User: The target is a type II toxin-antitoxin system death-on-curing family toxin from Corynebacterium.

Target sequence: MTGSSPQCLPVDTVIAINKQQTRGRGCLLDYGGLDAALCAPFQEFFGHRRCSSIYEEAAVVLFELATRHPFSDGNKRTAWVVAAVHLNRRGVTVVAEQSEVVELVVDVVCHRISSSDLTLWFVNHSSRL

Starting nanobody: QVQLVESGGGLVQAGGSLRLSCAASRSSSRHLFMGWYRQAPGKQRELVADIAQSGYTAYADSVKGRFTIARDNAKNTAYLQMNSLKPEDTAVYYCNALEIRLPVKSLWGQGTQVTVSS

Reply: All structures and binding effects here are computed predictions, not experimental measurements.

User: Numbering each chain sequentially, the first nanobody mutant combines R30D, S54D and L98G. R30 and S54 graze target Q20 and T13 respectively, while L98 in CDR3 rests against target V85 and N88. What happens?

Reply: It is predicted to destabilize the complex, and no reliable binding pose emerges. Glycine probably removes useful packing, though either new negative charge could also contribute.

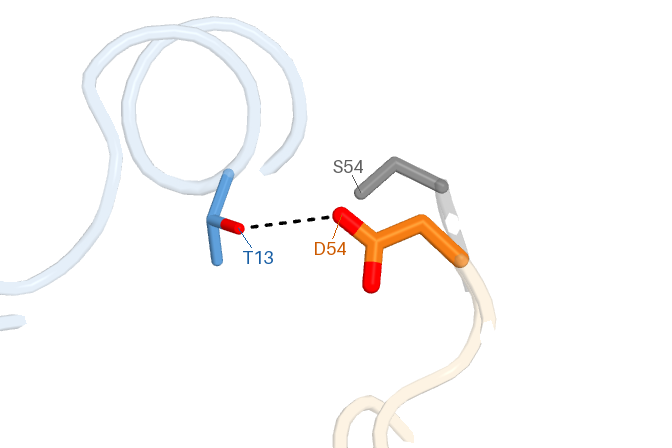
Binder S54D beside target T13, with the old side chain gray, the new one orange and target residues blue. The close-ups each come from a single predicted structure, whose polar contacts are dashed; a bond that most other predictions lack is treated as absent in the text.

User: Back on the starting design, what about Y56R? This CDR2 tyrosine lies against target P10.

Reply: The change is expected to reduce affinity. The binder has no dependable placement, perhaps because a flexible, charged chain replaces a flat ring suited to covering proline.

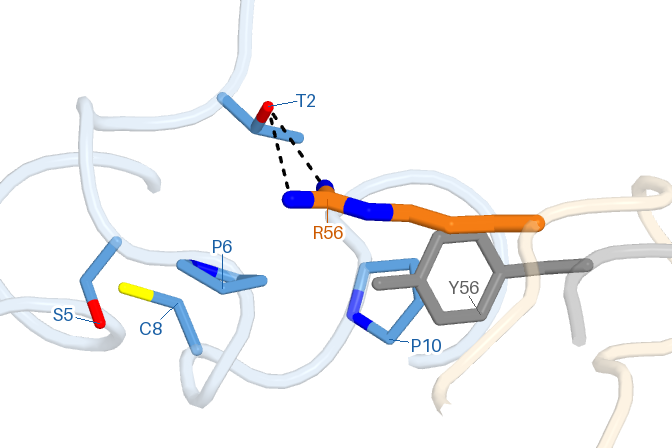
Binder Y56R with target P10 and nearby T2, S5, P6 and C8.

User: And L32K with G55L? L32 in CDR1 contacts target T13 and I17; G55 has no lasting contact.

Reply: The calculation disfavors the pair and leaves the pose uncertain. Burying lysine beside target I17 may be costly, but losing glycine could also strain CDR2.

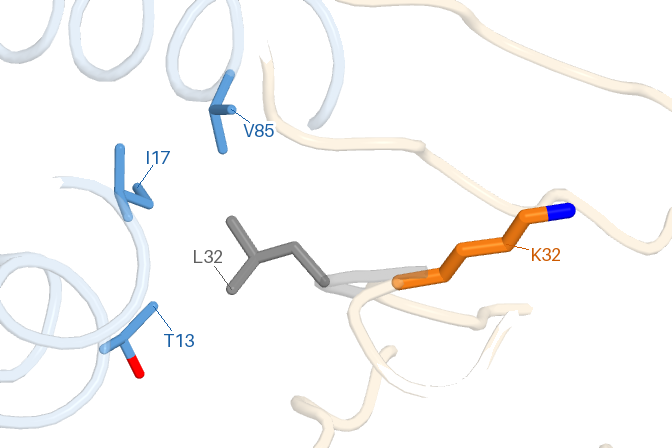
Binder L32K, overlaid on the earlier pose, with target T13, I17 and V85.

User: What about R101F and S106V in CDR3? R101 brushes target Q21 and V81, and S106 just reaches target N88.

Reply: They are predicted to be harmless but bring no gain, so the starting design stays. F101 grazes target Q21, and V106 grazes target N88 and T93. Neither seems buried enough for its hydrophobicity to pay off.

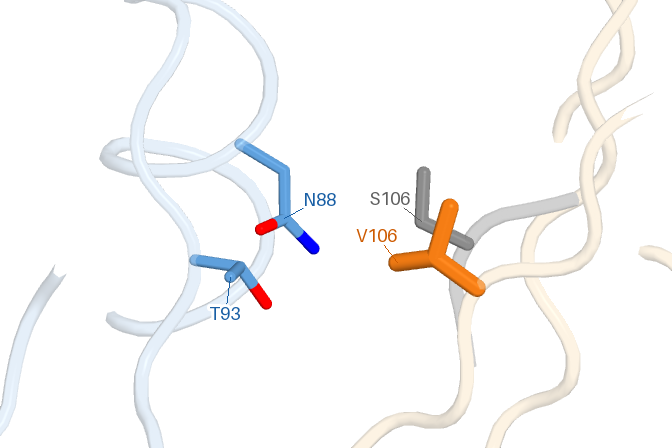
Binder S106V near target N88 and T93.

User: How do D50T and Y59E fare in CDR2? D50 forms a salt bridge with target R89, and Y59 skims target G3 and S4.

Reply: This mutant is expected to be a weaker binder than the start, with no settled pose. Losing the charge partner for target R89 is a plausible cause, although Y59E may share the blame.

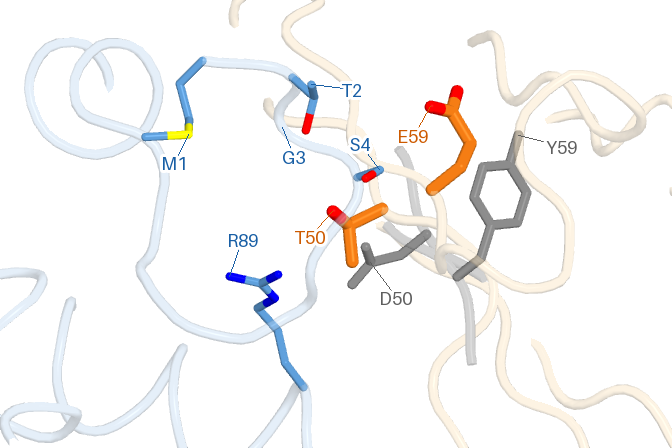
Binder Y59E and D50T with target M1 through S4 and R89.

User: What of I100H with S106D? I100 in CDR3 nestles against target Q20, Q21 and V81, while S106 lightly contacts target N88.

Reply: Together they are predicted to be harmful. The pose is unreliable. Polar histidine may suit the surface around target V81 poorly, but its effect cannot be separated from the aspartate's.

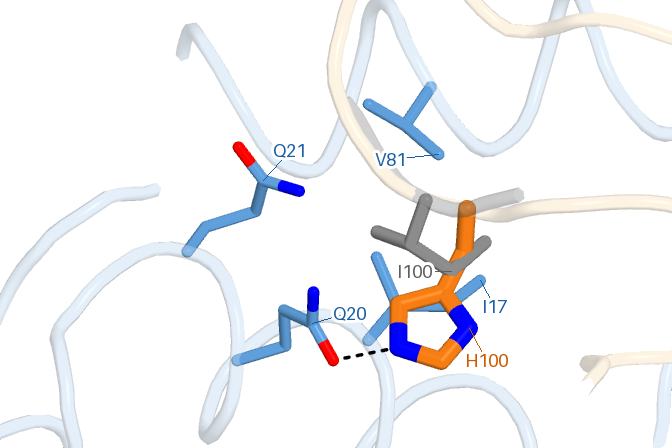
Binder I100H among target I17, Q20, Q21 and V81.

User: And F33Y alone? This CDR1 ring sits against target L9, T13, V85 and R89.

Reply: It is predicted to stabilize the complex and becomes the best design so far. Y33 keeps target T13, V85 and R89 but leaves L9. The binder shifts, bringing its L32 onto target V85 and its P103 onto target W80 and A84. Tyrosine preserves the ring while adding a hydroxyl, and the benefit may come from this repositioning.

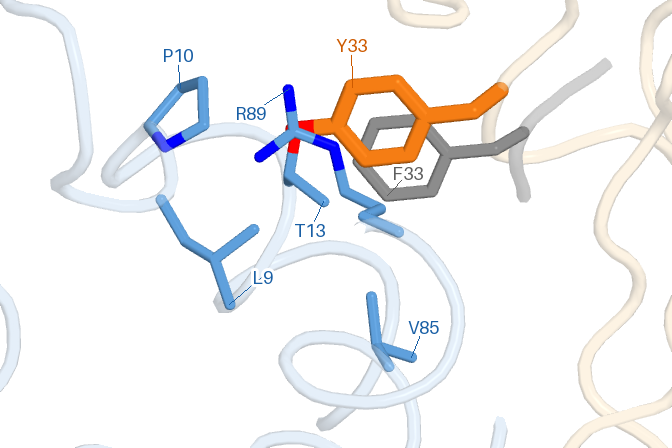
Binder F33Y with target L9, P10, T13, V85 and R89.

User: Keeping Y33, what do D50N and I100V do? D50 pairs with target R89, and I100 now contacts target I17, Q20 and V81.

Reply: They are expected to reduce affinity sharply, and no trustworthy pose remains. Both look conservative, yet asparagine removes a charge and valine shortens a hydrophobic side chain. Either loss could matter.

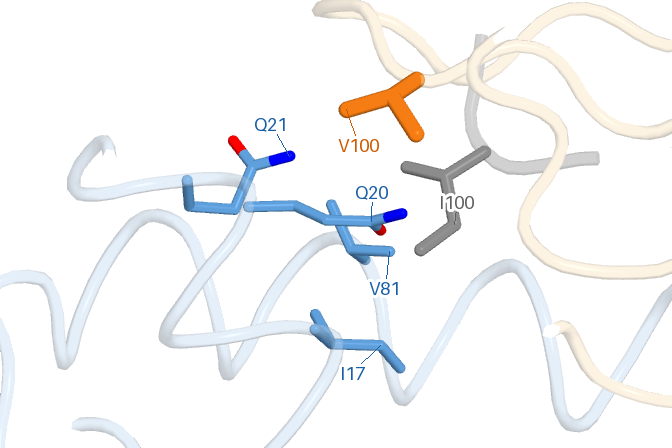
Binder I100V among target I17, Q20, Q21 and V81.

User: What about L32F? In the best design so far, the leucine touches target T13, I17 and V85.

Reply: That change is disfavored by the calculation. F32 lies against target A16 and I17, and the binder moves. Despite gains such as a hydrogen bond from its N96 to target N88, its P103 leaves target W80 and A84, and its V104 leaves target V85. The bulkier ring may push CDR3 out of position.

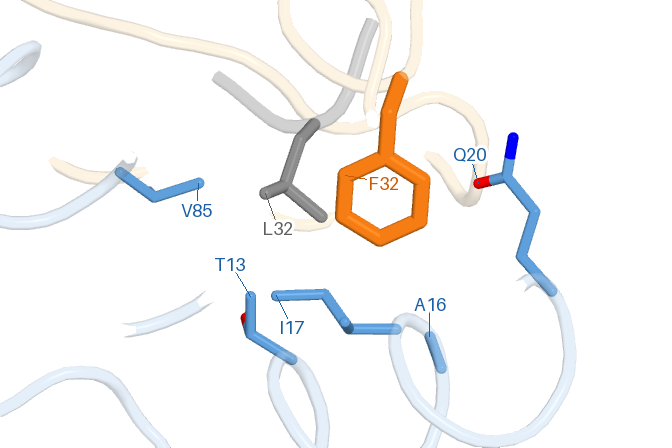
Binder L32F with target T13, A16, I17, Q20 and V85.

User: Suppose L32T, Y56K and S106D come together. L32 contacts target T13, I17 and V85, Y56 covers target P10, and S106 now hydrogen-bonds to target N88.

Reply: The combination is predicted to be very harmful, leaving no credible pose. Reduced hydrophobic packing and two new charges are all possible causes.

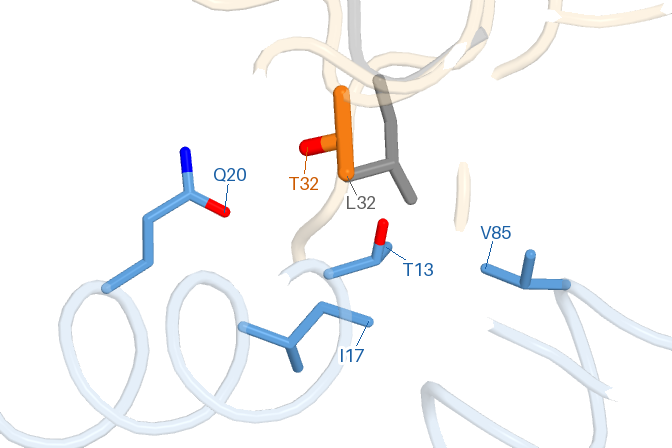
Binder L32T with target T13, I17, Q20 and V85.

User: And D50Y by itself, replacing the salt-bridge partner of target R89?

Reply: The mutant is expected to be a much weaker binder and cannot be placed reliably. Tyrosine adds bulk and removes the charge. Since the mutants carrying threonine or asparagine here also fare poorly, the salt bridge probably matters.

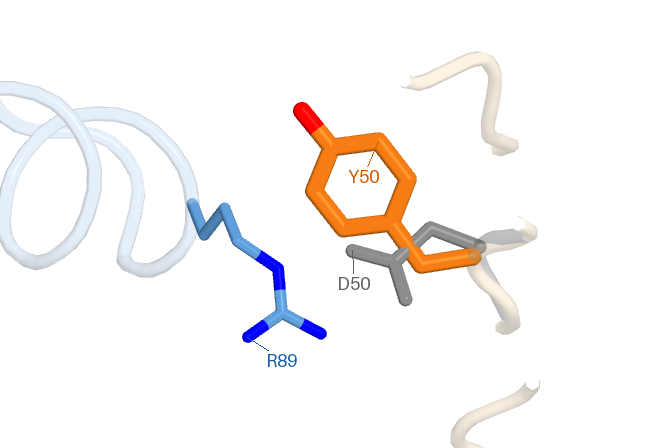
Binder D50Y, overlaid on the earlier pose, beside target R89.

User: How about L32M, at the leucine touching target T13, I17 and V85?

Reply: Methionine is predicted to destabilize the complex. It contacts target A16, I17 and Q20, and the pose shifts. Binder L98 gains target V85 and binder V104 trades V85 for V81, while binder P103 loses target W80 and A84. As with phenylalanine, a longer side chain seems to seat the binder less well.

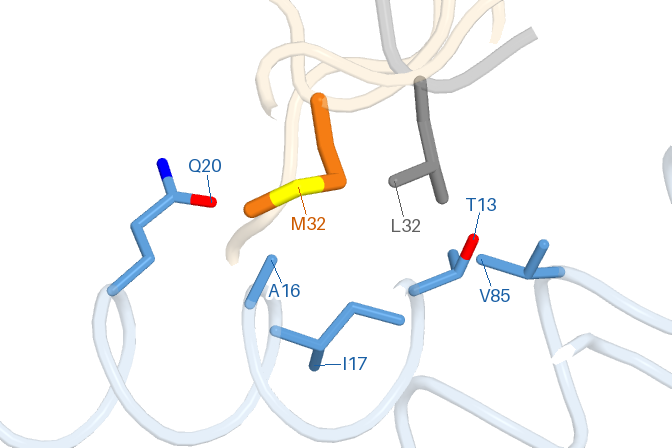
Binder L32M with target T13, A16, I17, Q20 and V85.

User: What does A52L do? This CDR2 alanine only skims target T13.

Reply: It is expected to reduce affinity. L52 does press against target T13, but the binder moves, gaining some contacts while its P103 loses target W80 and A84 and its V104 loses target V85. Closer local packing may come at the expense of the overall fit.

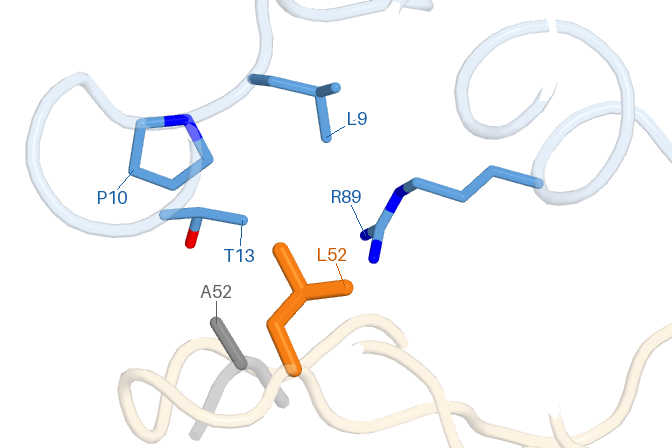
Binder A52L with target L9, P10, T13 and R89.

User: What about A52S with Y56H? A52 grazes target T13, and Y56 rests on target P10.

Reply: The calculation favors this pair, so both join Y33 in the best design so far. H56 still covers target P10 and adds a hydrogen bond to target D12, as does binder S54. S52 remains in light contact with target T13. A ring that also bonds to D12 could explain the gain, though neither change is tested alone.

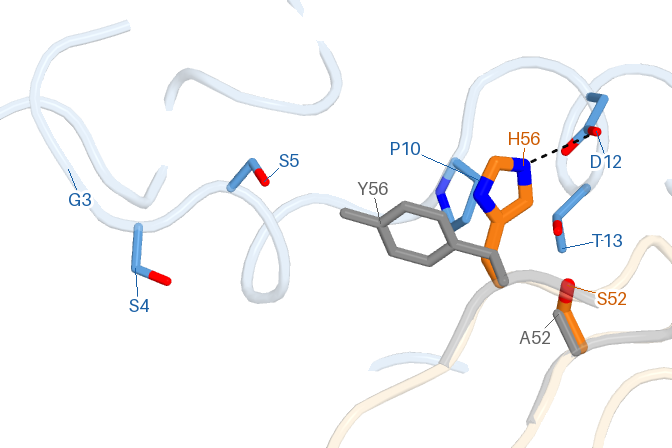
Binder Y56H and A52S with target residues including P10, D12 and T13.

User: From there, what about S54T, at the serine bonded to target D12?

Reply: It is predicted to be helpful and is carried forward. T54 hydrogen-bonds to target D12 and T13 and packs against D12, while binder S52 gains a hydrogen bond to T13. Threonine keeps the hydroxyl, and its extra methyl may add packing and steady this polar network.

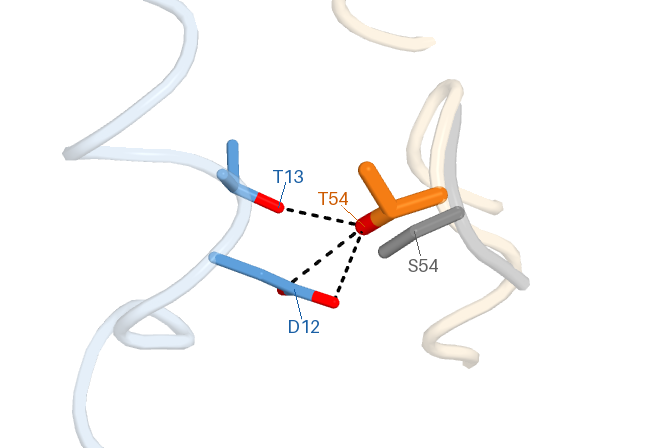
Binder S54T beside target D12 and T13.

User: And Y33F in this setting? The tyrosine contacts target T13, V85 and R89.

Reply: Restoring phenylalanine is predicted to destabilize the complex, so Y33 stays. F33 touches target L9, T13 and R89. Binder S52 and T54 lose their hydrogen bonds to T13, and binder P103 loses target V81. The hydroxyl seems to act indirectly, by influencing how the loops sit.

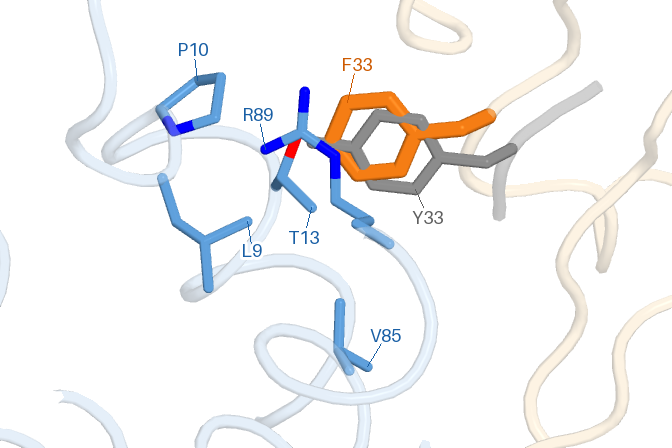
Binder Y33F with target L9, P10, T13, V85 and R89.

User: What happens with L32A, V104A and S106T? L32 touches target T13, I17 and V85; V104 lies against target A84, V85 and N88; S106 hydrogen-bonds to target N88.

Reply: This mutant is expected to enhance affinity and becomes the best design so far. A32 keeps target I17, A104 only brushes the target, and T106 both packs against and hydrogen-bonds to target N88 and T93. The pose shifts, bringing framework Y37 to target G91 and framework R45 to target L129, while some packing is lost, including binder I100 on target I17. Smaller side chains may let the binder settle while threonine anchors it, but the three changes share the credit.

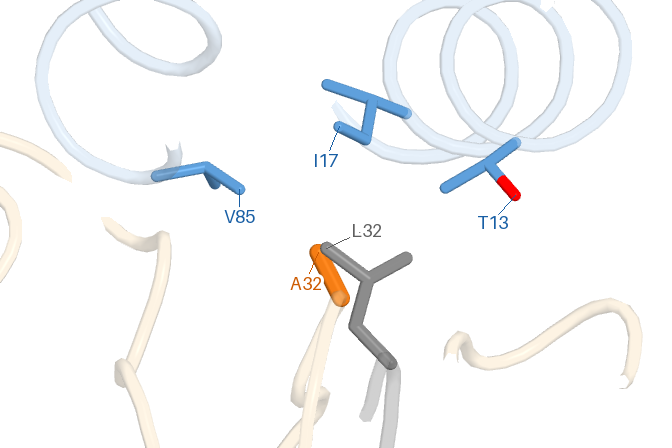
Binder L32A with target T13, I17 and V85.

User: And Y33R? The tyrosine now lies against target L9, V85 and R89.

Reply: Arginine is strongly disfavored by the calculation, and no convincing pose is found. It probably sacrifices aromatic packing while placing a positive charge beside target R89.

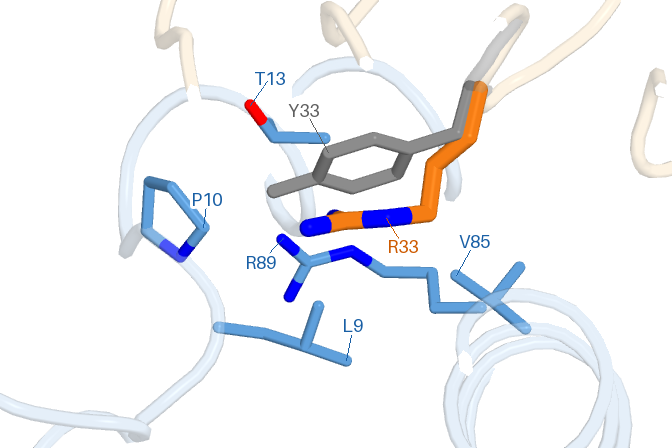
Binder Y33R, overlaid on the earlier pose, with target L9, P10, T13, V85 and R89.

User: Which design is best overall?

Reply: The one carrying L32A, F33Y, A52S, S54T, Y56H, V104A and S106T, which is expected to be a much stronger binder than the start and has a confidently predicted interface.

Its sequence: QVQLVESGGGLVQAGGSLRLSCAASRSSSRHAYMGWYRQAPGKQRELVADISQTGHTAYADSVKGRFTIARDNAKNTAYLQMNSLKPEDTAVYYCNALEIRLPAKTLWGQGTQVTVSS

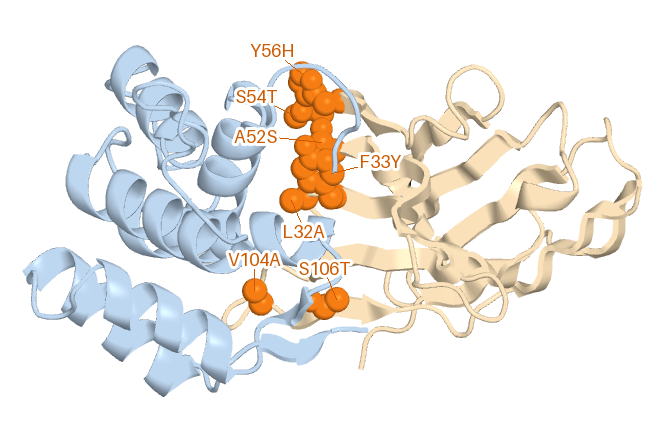
The whole final complex, with the target pale blue, the binder pale orange and side chains that differ from the start as orange spheres.

User: What does this target want from a binder?

Reply: The predictions favor tyrosine at binder position 33, against target L9, V85 and R89, with aspartate at 50 pairing with that arginine. Around target P10, D12 and T13, they favor small hydroxyl side chains at binder 52 and 54 and a hydrogen-bonding ring at 56.

In CDR3, hydrophobic L98, I100 and L102 cover the target helix bearing W80, V81, A84 and V85. Binder N96 and T106 supply hydrogen bonds to target N88, with T106 also reaching target T93. Framework Y37 bonds to the target backbone at R89 and G91. Alanines at binder 32 and 104 are favored together with T106.

The calculations argue against replacing binder D50, putting arginine at 33 or 56, or adding bulk at 32 or a leucine at 52. Mutants that alter binder L98 or I100, or put aspartate at 106, are also disfavored, though that evidence comes only from combined changes.